Student: What is the target, and where is the site?

Tutor: It is phenol hydroxylase from Alphaproteobacteria, possibly a single domain of it. The site spans strands, loops and a helical stretch, with exposed hydrophobic side chains among charged ones.

Student: The target sequence is MIDEYDPYDRTLDIPDGRNCARVMGVKRNFFVEFEFVAGDPTLTVELVLPIAAFSEFCTVNDVLMLDSTSEEAHKDYEVLCREHGIVPGRPDELLAR

The 92-residue starting minibinder is SEEEIVKKVKNILKIVFKFIIKALKIFIKSEDKEALEEHKVKVKIRIPNIDKKLEKKNDLFKSKIEYLKKLVEKGEIDEDELEKIKDKVLNQ

Structure prediction before any mutation:
Amino acid sequence: MIDEYDPYDRTLDIPDGRNCARVMGVKRNFFVEFEFVAGDPTLTVELVLPIAAFSEFCTVNDVLMLDSTSEEAHKDYEVLCREHGIVPGRPDELLAR
Amino acid sequence: SEEEIVKKVKNILKIVFKFIIKALKIFIKSEDKEALEEHKVKVKIRIPNIDKKLEKKNDLFKSKIEYLKKLVEKGEIDEDELEKIKDKVLNQ
């Protein structure tokens, strides 16, 4: 068990001092379920927002997009963004802002 | 420290509160009651087990968040009332 990777251990790649979000999935082809960190990776909040509100949330709070919790979540999120004309945001793209 | 954690929780509540309300208003305006009932706005604050004292305070905060979430889900709070409740939660 020593070398096993736990895909649900999200604290390993969360930068200190940044607002961050990690997509967990899409619901009803309209809502984004995500984890949010407000500067301290030891404190996370799970939220569900409509895609338009999620986009505004990320913009207003200067959110860094982390890797999604799974490949399925990421694919579902990209599809939803494309359907609504929203750029999904990648960690590198947000940092380059 | 306990003061730093409380401050961080208050900041998170301040940030998420506005967007929870915005999401619920979108559901109400859409007139899609089935989507509204199926869609739950979840706020779940998780603090790693760093300090058992803080865990007890975190449980108290979670209870207050759940109460506020239920009030918002009922649609009984307008923006003015919500501001009053937000102030009470933030100034605890």

Tutor: Every structure here is a computer model, and the effects on binding are predicted from those models rather than measured. Each step edits the parent, the best binder so far. Edited residues are the binder's, and the partners they touch are the target's.

Student: The first step is Lys22 to Glu, in the first helix. The lysine forms a salt bridge with Glu56.

Tutor: Affinity is expected to stay about the same, so the parent stands. Glu22 has no lasting partner, while the binder's Val16 gains Val45. The bridge appears dispensable.

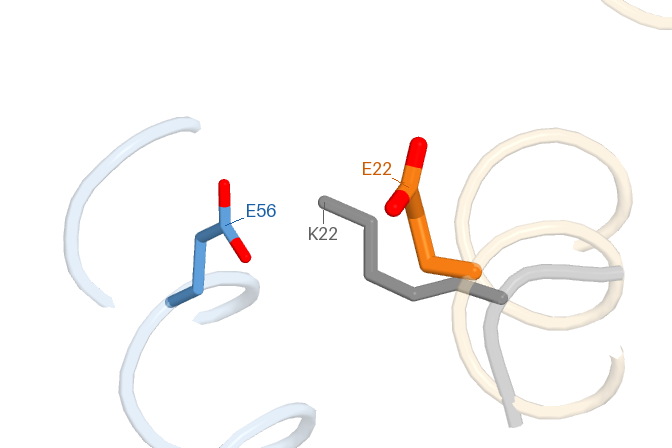
Lys22 to Glu near Glu56, with the old side chain gray, the new one orange and target residues blue. The close-ups each come from a single predicted structure, whose polar contacts are dashed; the text follows the consensus of the predictions, so the two can differ.

Student: What about Asp32 to Ile, in a loop that grazes Arg28?

Tutor: That is expected to hurt, and it is dropped. The variant has no reliable placement, so contacts cannot explain why.

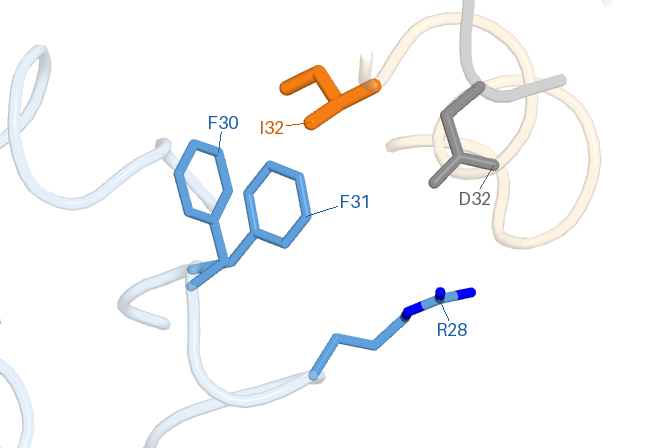
Asp32 to Ile, overlaid on the parent's pose, with Arg28, Phe30 and Phe31.

Student: And Phe19 to Lys? This first-helix ring rests against Leu49, Glu56 and Phe57.

Tutor: It is expected to reduce affinity, so Phe stays. The binding mode becomes uncertain; a charge probably suits this largely hydrophobic patch poorly.

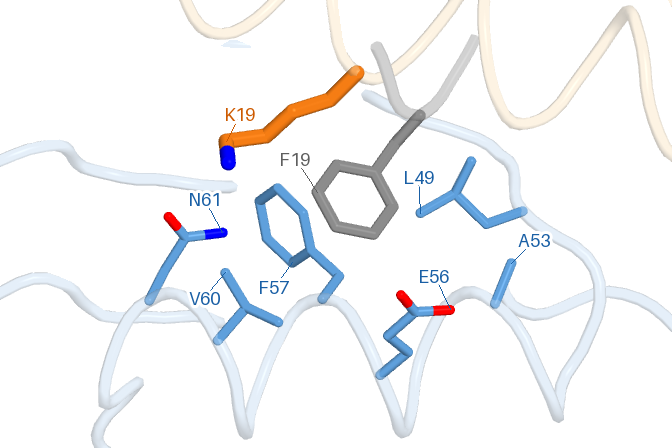
Phe19 to Lys, overlaid on the parent's pose, with Leu49, Glu56 and Phe57.

Student: Next is Lys42 to Ile, in a loop lightly touching Glu33, Glu46 and Leu47.

Tutor: This is expected to enhance affinity and becomes the parent. Ile42 brushes Lys27, Glu46, Leu47 and Val48, and the binder's Phe19 gains Val60. Its own contacts are faint, but a branched side chain may steady the loop beside the target's strand.

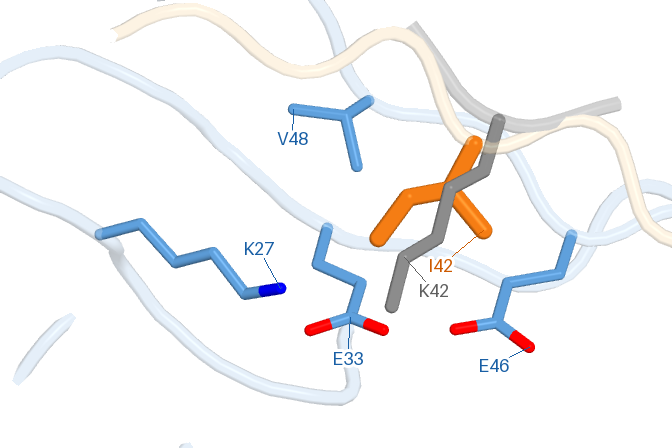
Lys42 to Ile, with Lys27, Glu33, Glu46 and Val48.

Student: In the same loop, Lys40 just reaches Val48. What does Lys40 to Pro do?

Tutor: It is expected to give a weaker binder and is set aside. Pro40 holds no persistent contact, although the binder's Glu34 gains Arg28. Proline restricts the backbone, perhaps awkwardly in this version of the loop.

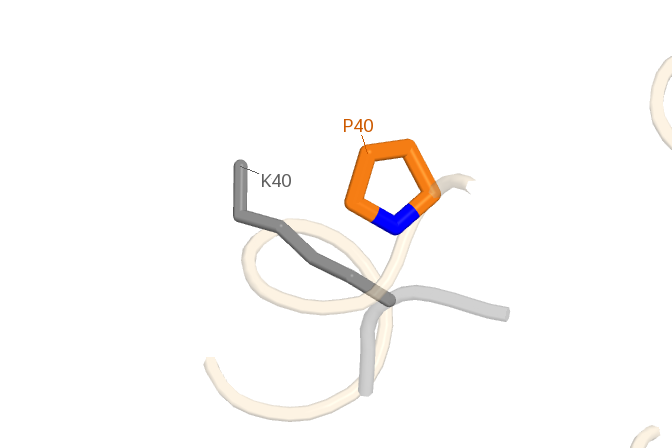
Lys40 to Pro, with no target residue close enough to draw.

Student: How about Ile20 to Asn, where the first helix skims Leu47?

Tutor: The predicted effect is neutral, and the parent stays. Asn20 only skims Leu47 and Leu49, suggesting a peripheral position.

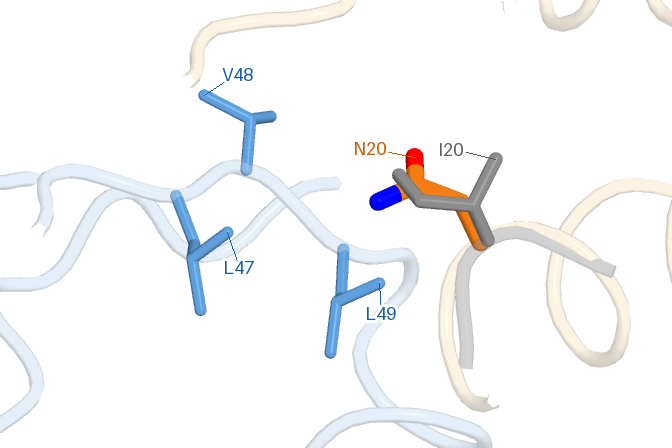
Ile20 to Asn, with Leu47, Val48 and Leu49.

Student: And Phe19 to Leu? The ring now touches Leu49, Glu56, Phe57 and Val60.

Tutor: Leu is expected to hurt and is not kept. It retains Leu49 and Phe57 but loses Glu56 and Val60. Being hydrophobic seems insufficient without enough reach.

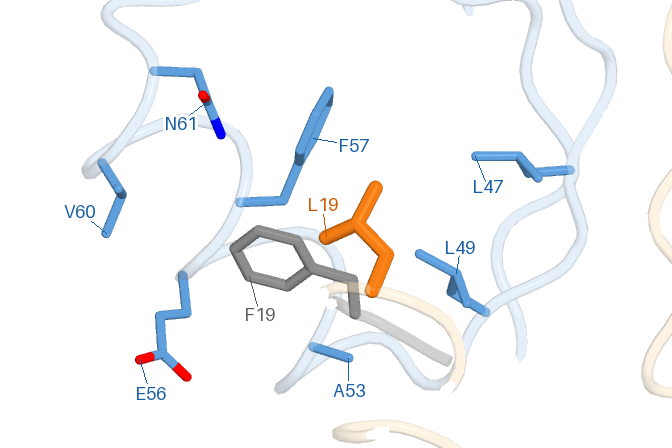
Phe19 to Leu, with Leu49, Glu56, Phe57 and Val60.

Student: Then comes His39 to Met, a loop residue lying against Phe31.

Tutor: The variant is expected to be a stronger binder and takes over as parent. Met39 keeps Phe31 and adds Leu49 and Pro50, while the binder's Glu38 also meets Phe31. A flexible, nonpolar chain probably matches this surface better than histidine.

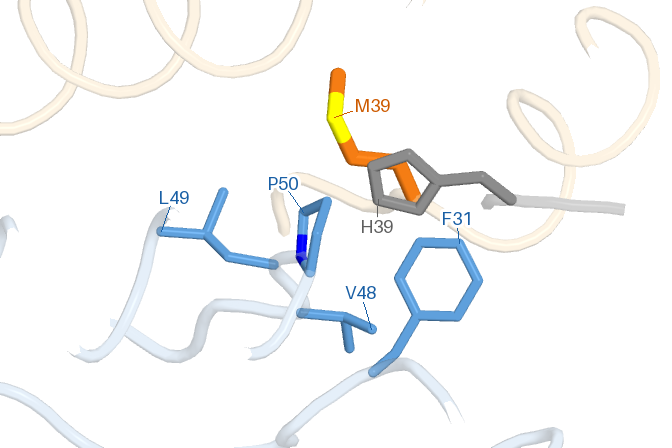
His39 to Met, with Phe31, Leu49 and Pro50.

Student: Ala35, in the second helix, also touches Phe31. What about Ala35 to His?

Tutor: Little change in affinity is expected, so Ala remains. His35 adds Arg28, and the binder's Ile26 gains Ala52, but extra contacts need not bring extra affinity.

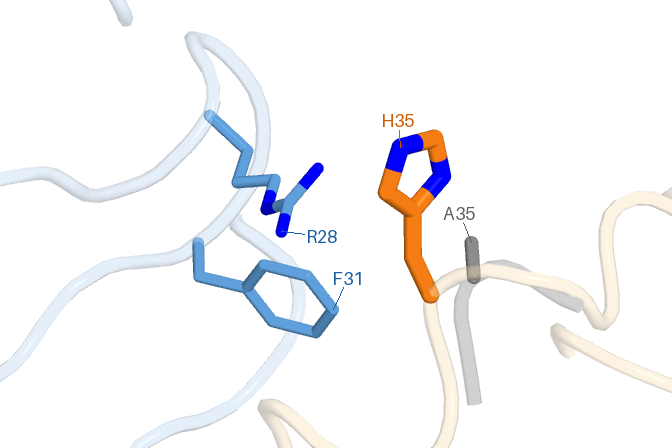
Ala35 to His, with Arg28 and Phe31.

Student: And Ile15 to Met, where the first helix meets Phe36 and Phe57?

Tutor: It is expected to bind comparably, leaving the parent in place. Met15 keeps Phe36 and trades Phe57 for Asn61, while the binder's Lys8 loses its packing against Asp40. Either hydrophobic side chain seems adequate.

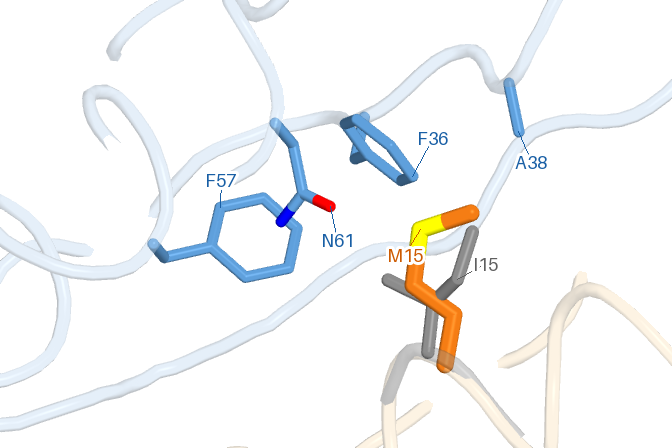
Ile15 to Met, with Phe36, Phe57 and Asn61.

Student: This step combines Ile12 to Phe, Val16 to Ala, Phe27 to Ile and Arg46 to Tyr. In the first helix, Ile12 touches Phe36, Ala38 and Val45; Val16 touches Leu47; and Phe27 touches Phe30, Phe31 and Pro50. Arg46, in the strand, hydrogen-bonds to Thr44.

Tutor: Together they are expected to reduce affinity greatly, and all are dropped. No dependable complex emerges. Crowding at 12 or lost packing at 16 and 27 could contribute, but no edit can be singled out.

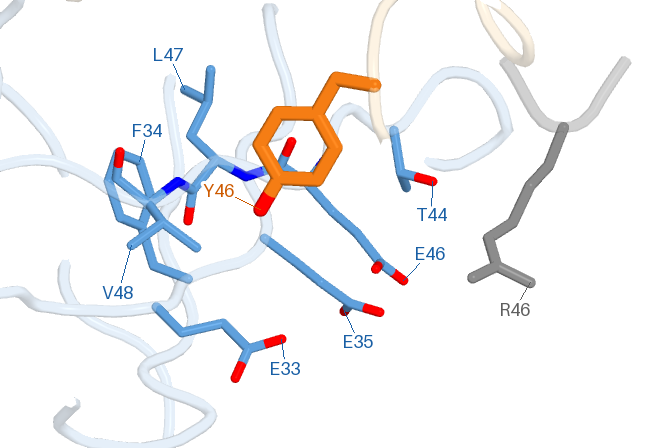
Arg46 to Tyr, overlaid on the parent's pose, with Glu35, Thr44 and Glu46.

Student: What about Phe19 to Met? In this parent, the ring contacts Glu56, Phe57 and Val60.

Tutor: Met is expected to help, giving a new parent. It keeps Phe57, leaves Glu56 and Val60, and reaches Phe34, Phe36, Leu47 and Leu49. Its unbranched chain may bend toward the strands' hydrophobic residues in a way leucine cannot.

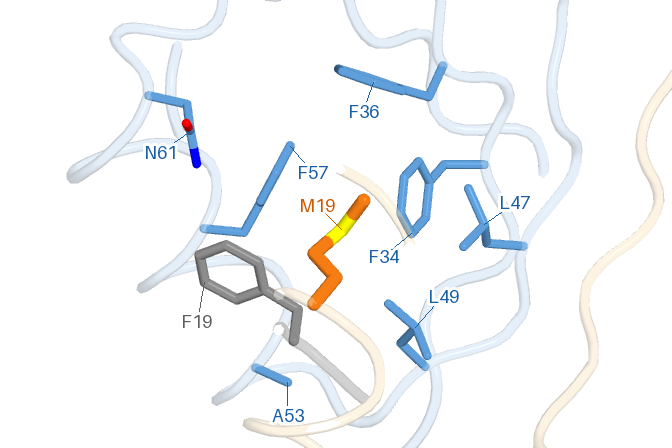
Phe19 to Met, with Phe34, Phe36, Leu47, Leu49 and Phe57.

Student: From there, Met19 to Trp, replacing the chain that sits among those strand residues and Phe57?

Tutor: A weaker binder is expected, so Met stays. Trp19 lies against Glu56, Phe57 and Val60, abandoning the strands. Elsewhere, the binder's Ile15 loses Phe57, Ile26 loses Ala53, Met39 trades Leu49 for Pro50, and Val41 gains Leu47. The bulky ring may shift how this parent sits.

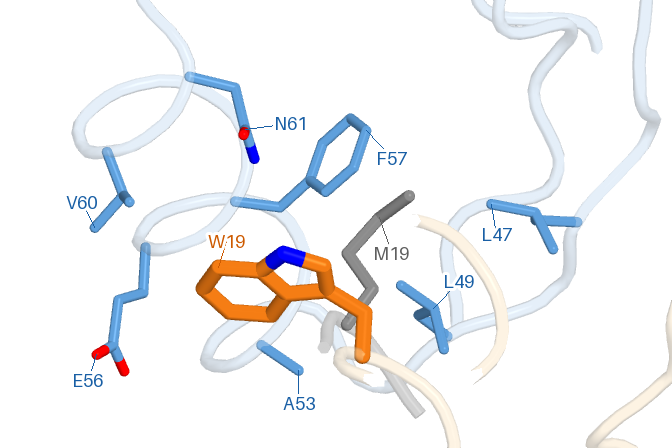
Met19 to Trp, with Leu47, Leu49, Glu56, Phe57 and Val60.

Student: And Lys8 to Tyr? This first-helix lysine touches Leu43 and makes a salt bridge with Asp40.

Tutor: That is expected to reduce affinity, and Lys remains. Tyr8 touches Ala38, Asp40 and Leu43 and hydrogen-bonds to the Ala38 backbone, which apparently fails to repay the lost charge pairing.

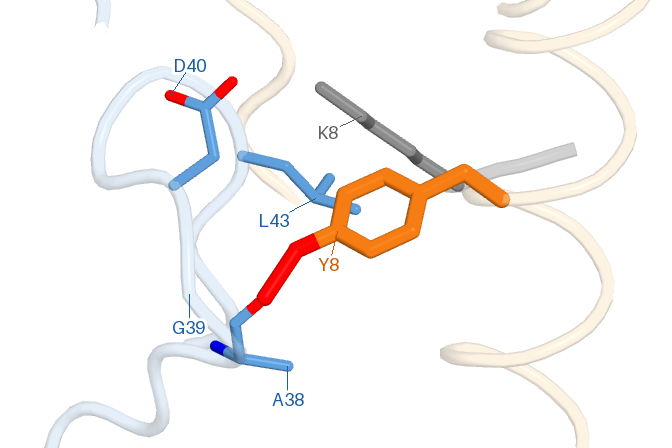
Lys8 to Tyr, with Ala38, Asp40 and Leu43.

Student: Now Ile12 to Ala, Met19 to Trp, Lys40 to Pro and Arg46 to Lys together. Ile12 touches Phe36, Ala38 and Val45, and Met19 the strands and Phe57. Lys40 sits near the target's like-charged Lys27 and shares a backbone hydrogen bond with Val48. Arg46 touches Tyr5 and bonds to Thr42 through the backbone.

Tutor: The combination is expected to enhance affinity, and all four carry forward. Ala12 makes only light contact, and Trp19 covers Leu49, Glu56, Phe57 and Val60. Pro40 loses the hydrogen bond but nestles against Lys27, Phe31 and Val48. Lys46, though near the positive Arg10, forms salt bridges with Glu35 and Glu46 and a backbone bond with Thr44. The binder's Ile42 settles against Lys27 and Val48, while Phe31 contact shifts from its Ala35 and Glu38 to Met39.

Trp19 and Pro40 are each predicted to hurt alone in earlier parents, so context seems to matter. Perhaps the smaller Ala12 lets the binder reseat, but no single edit earns the credit.

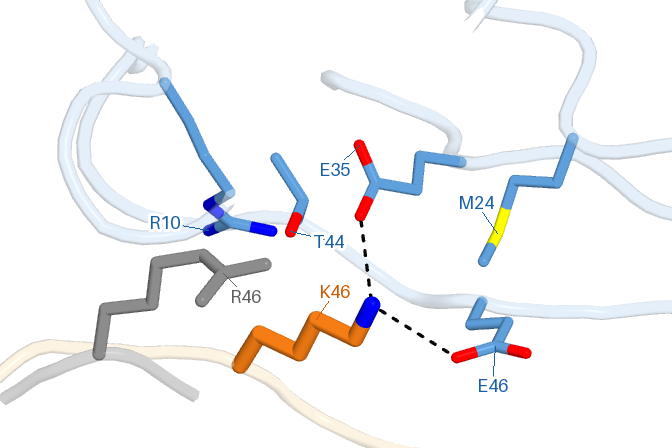
Arg46 to Lys, with the old binder overlaid on the new pose, beside Arg10, Glu35, Thr44 and Glu46.

Student: What about Ile15 to Leu, Val16 to Trp, Lys22 to His and Phe27 to Tyr, all in the first helix? Ile15 touches Phe36; Val16 touches Phe36, Val45 and Leu47; Lys22 pairs with Glu56; and Phe27 touches Phe30, Phe31 and Pro50.

Tutor: This is expected to be a much weaker binder and is discarded. Leu15 adds Phe57 and Asn61, and His22 hydrogen-bonds to Glu56. However, Trp16 keeps only Leu47, Tyr27 loses Phe31, and the binder's Pro40 and Pro48 lose Lys27 and Thr42 respectively. Bulk at 16 might pry the surfaces apart, though its effect is not isolated.

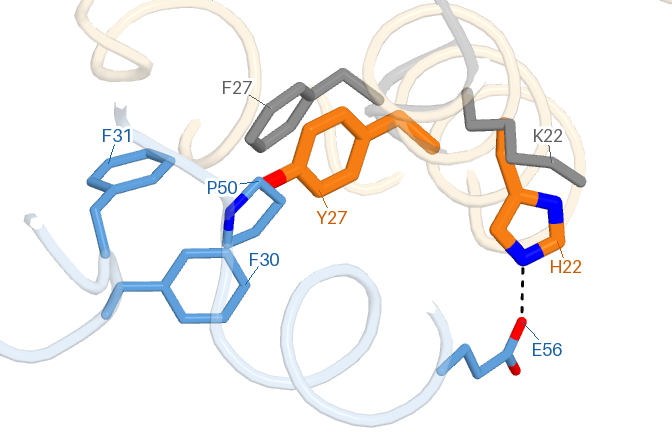
Phe27 to Tyr and Lys22 to His, with Phe30, Phe31, Pro50 and Glu56.

Student: And Ile5 to Met, early in the first helix, where Ile has no regular partner?

Tutor: No real difference in affinity is expected, so the parent stays. Met5 reaches Leu43, probably too far toward the edge to matter.

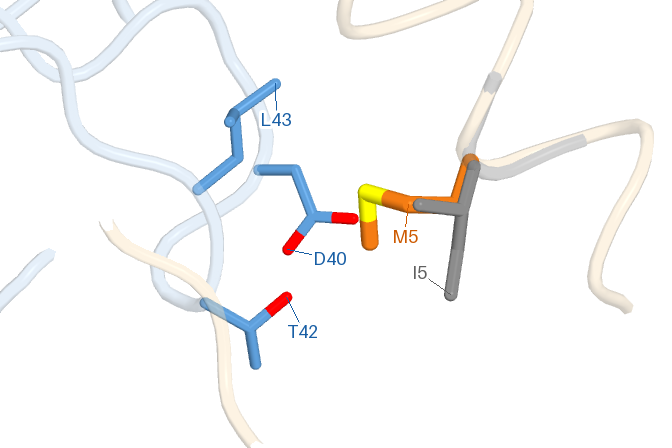
Ile5 to Met, with Asp40, Thr42 and Leu43.

Student: Which design is best overall?

Tutor: It carries Ala12, Trp19, Met39, Pro40, Ile42 and Lys46. It is expected to be a far stronger binder than the start, and its interface is confidently modelled.

Its sequence is SEEEIVKKVKNALKIVFKWIIKALKIFIKSEDKEALEEMPVIVKIKIPNIDKKLEKKNDLFKSKIEYLKKLVEKGEIDEDELEKIKDKVLNQ

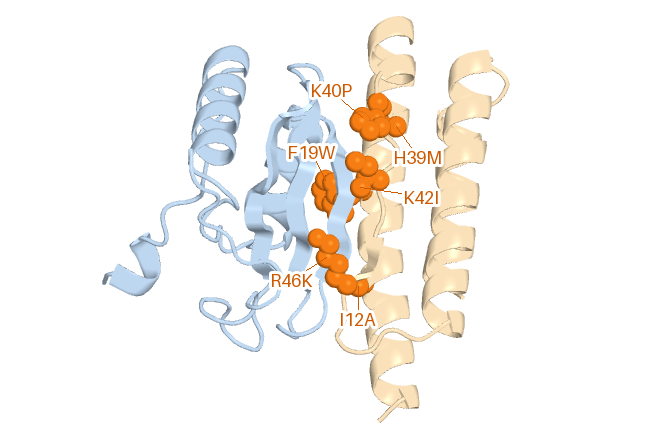
The final complex, with the target pale blue, the binder pale orange and side chains that differ from the start as orange spheres.

Student: So what does this target want from a binder?

Tutor: The predictions favor a hydrophobic helix face, with Ile15 and Val16 against the target's Phe36, and Phe27 against its Phe30, Phe31 and Pro50. Position 19 needs a nonpolar side chain that reaches well around the target's Phe57: Met, or Trp alongside Ala12, Pro40 and Lys46. The loop does best with nonpolar Met39 and Ile42, near the target's Phe31 and Val48.

Positive charge is favored at 8, facing the target's Asp40, and the best design pairs Lys46 with the target's Glu35 and Glu46. Positions 5, 20, 22 and 35 look tolerant. The predictions argue against Lys or Leu at 19, Tyr at 8, Ile at 32, and Trp19 or Pro40 introduced alone. Changing 16 and 27 also deserves caution, since both sharply unfavorable combinations alter them.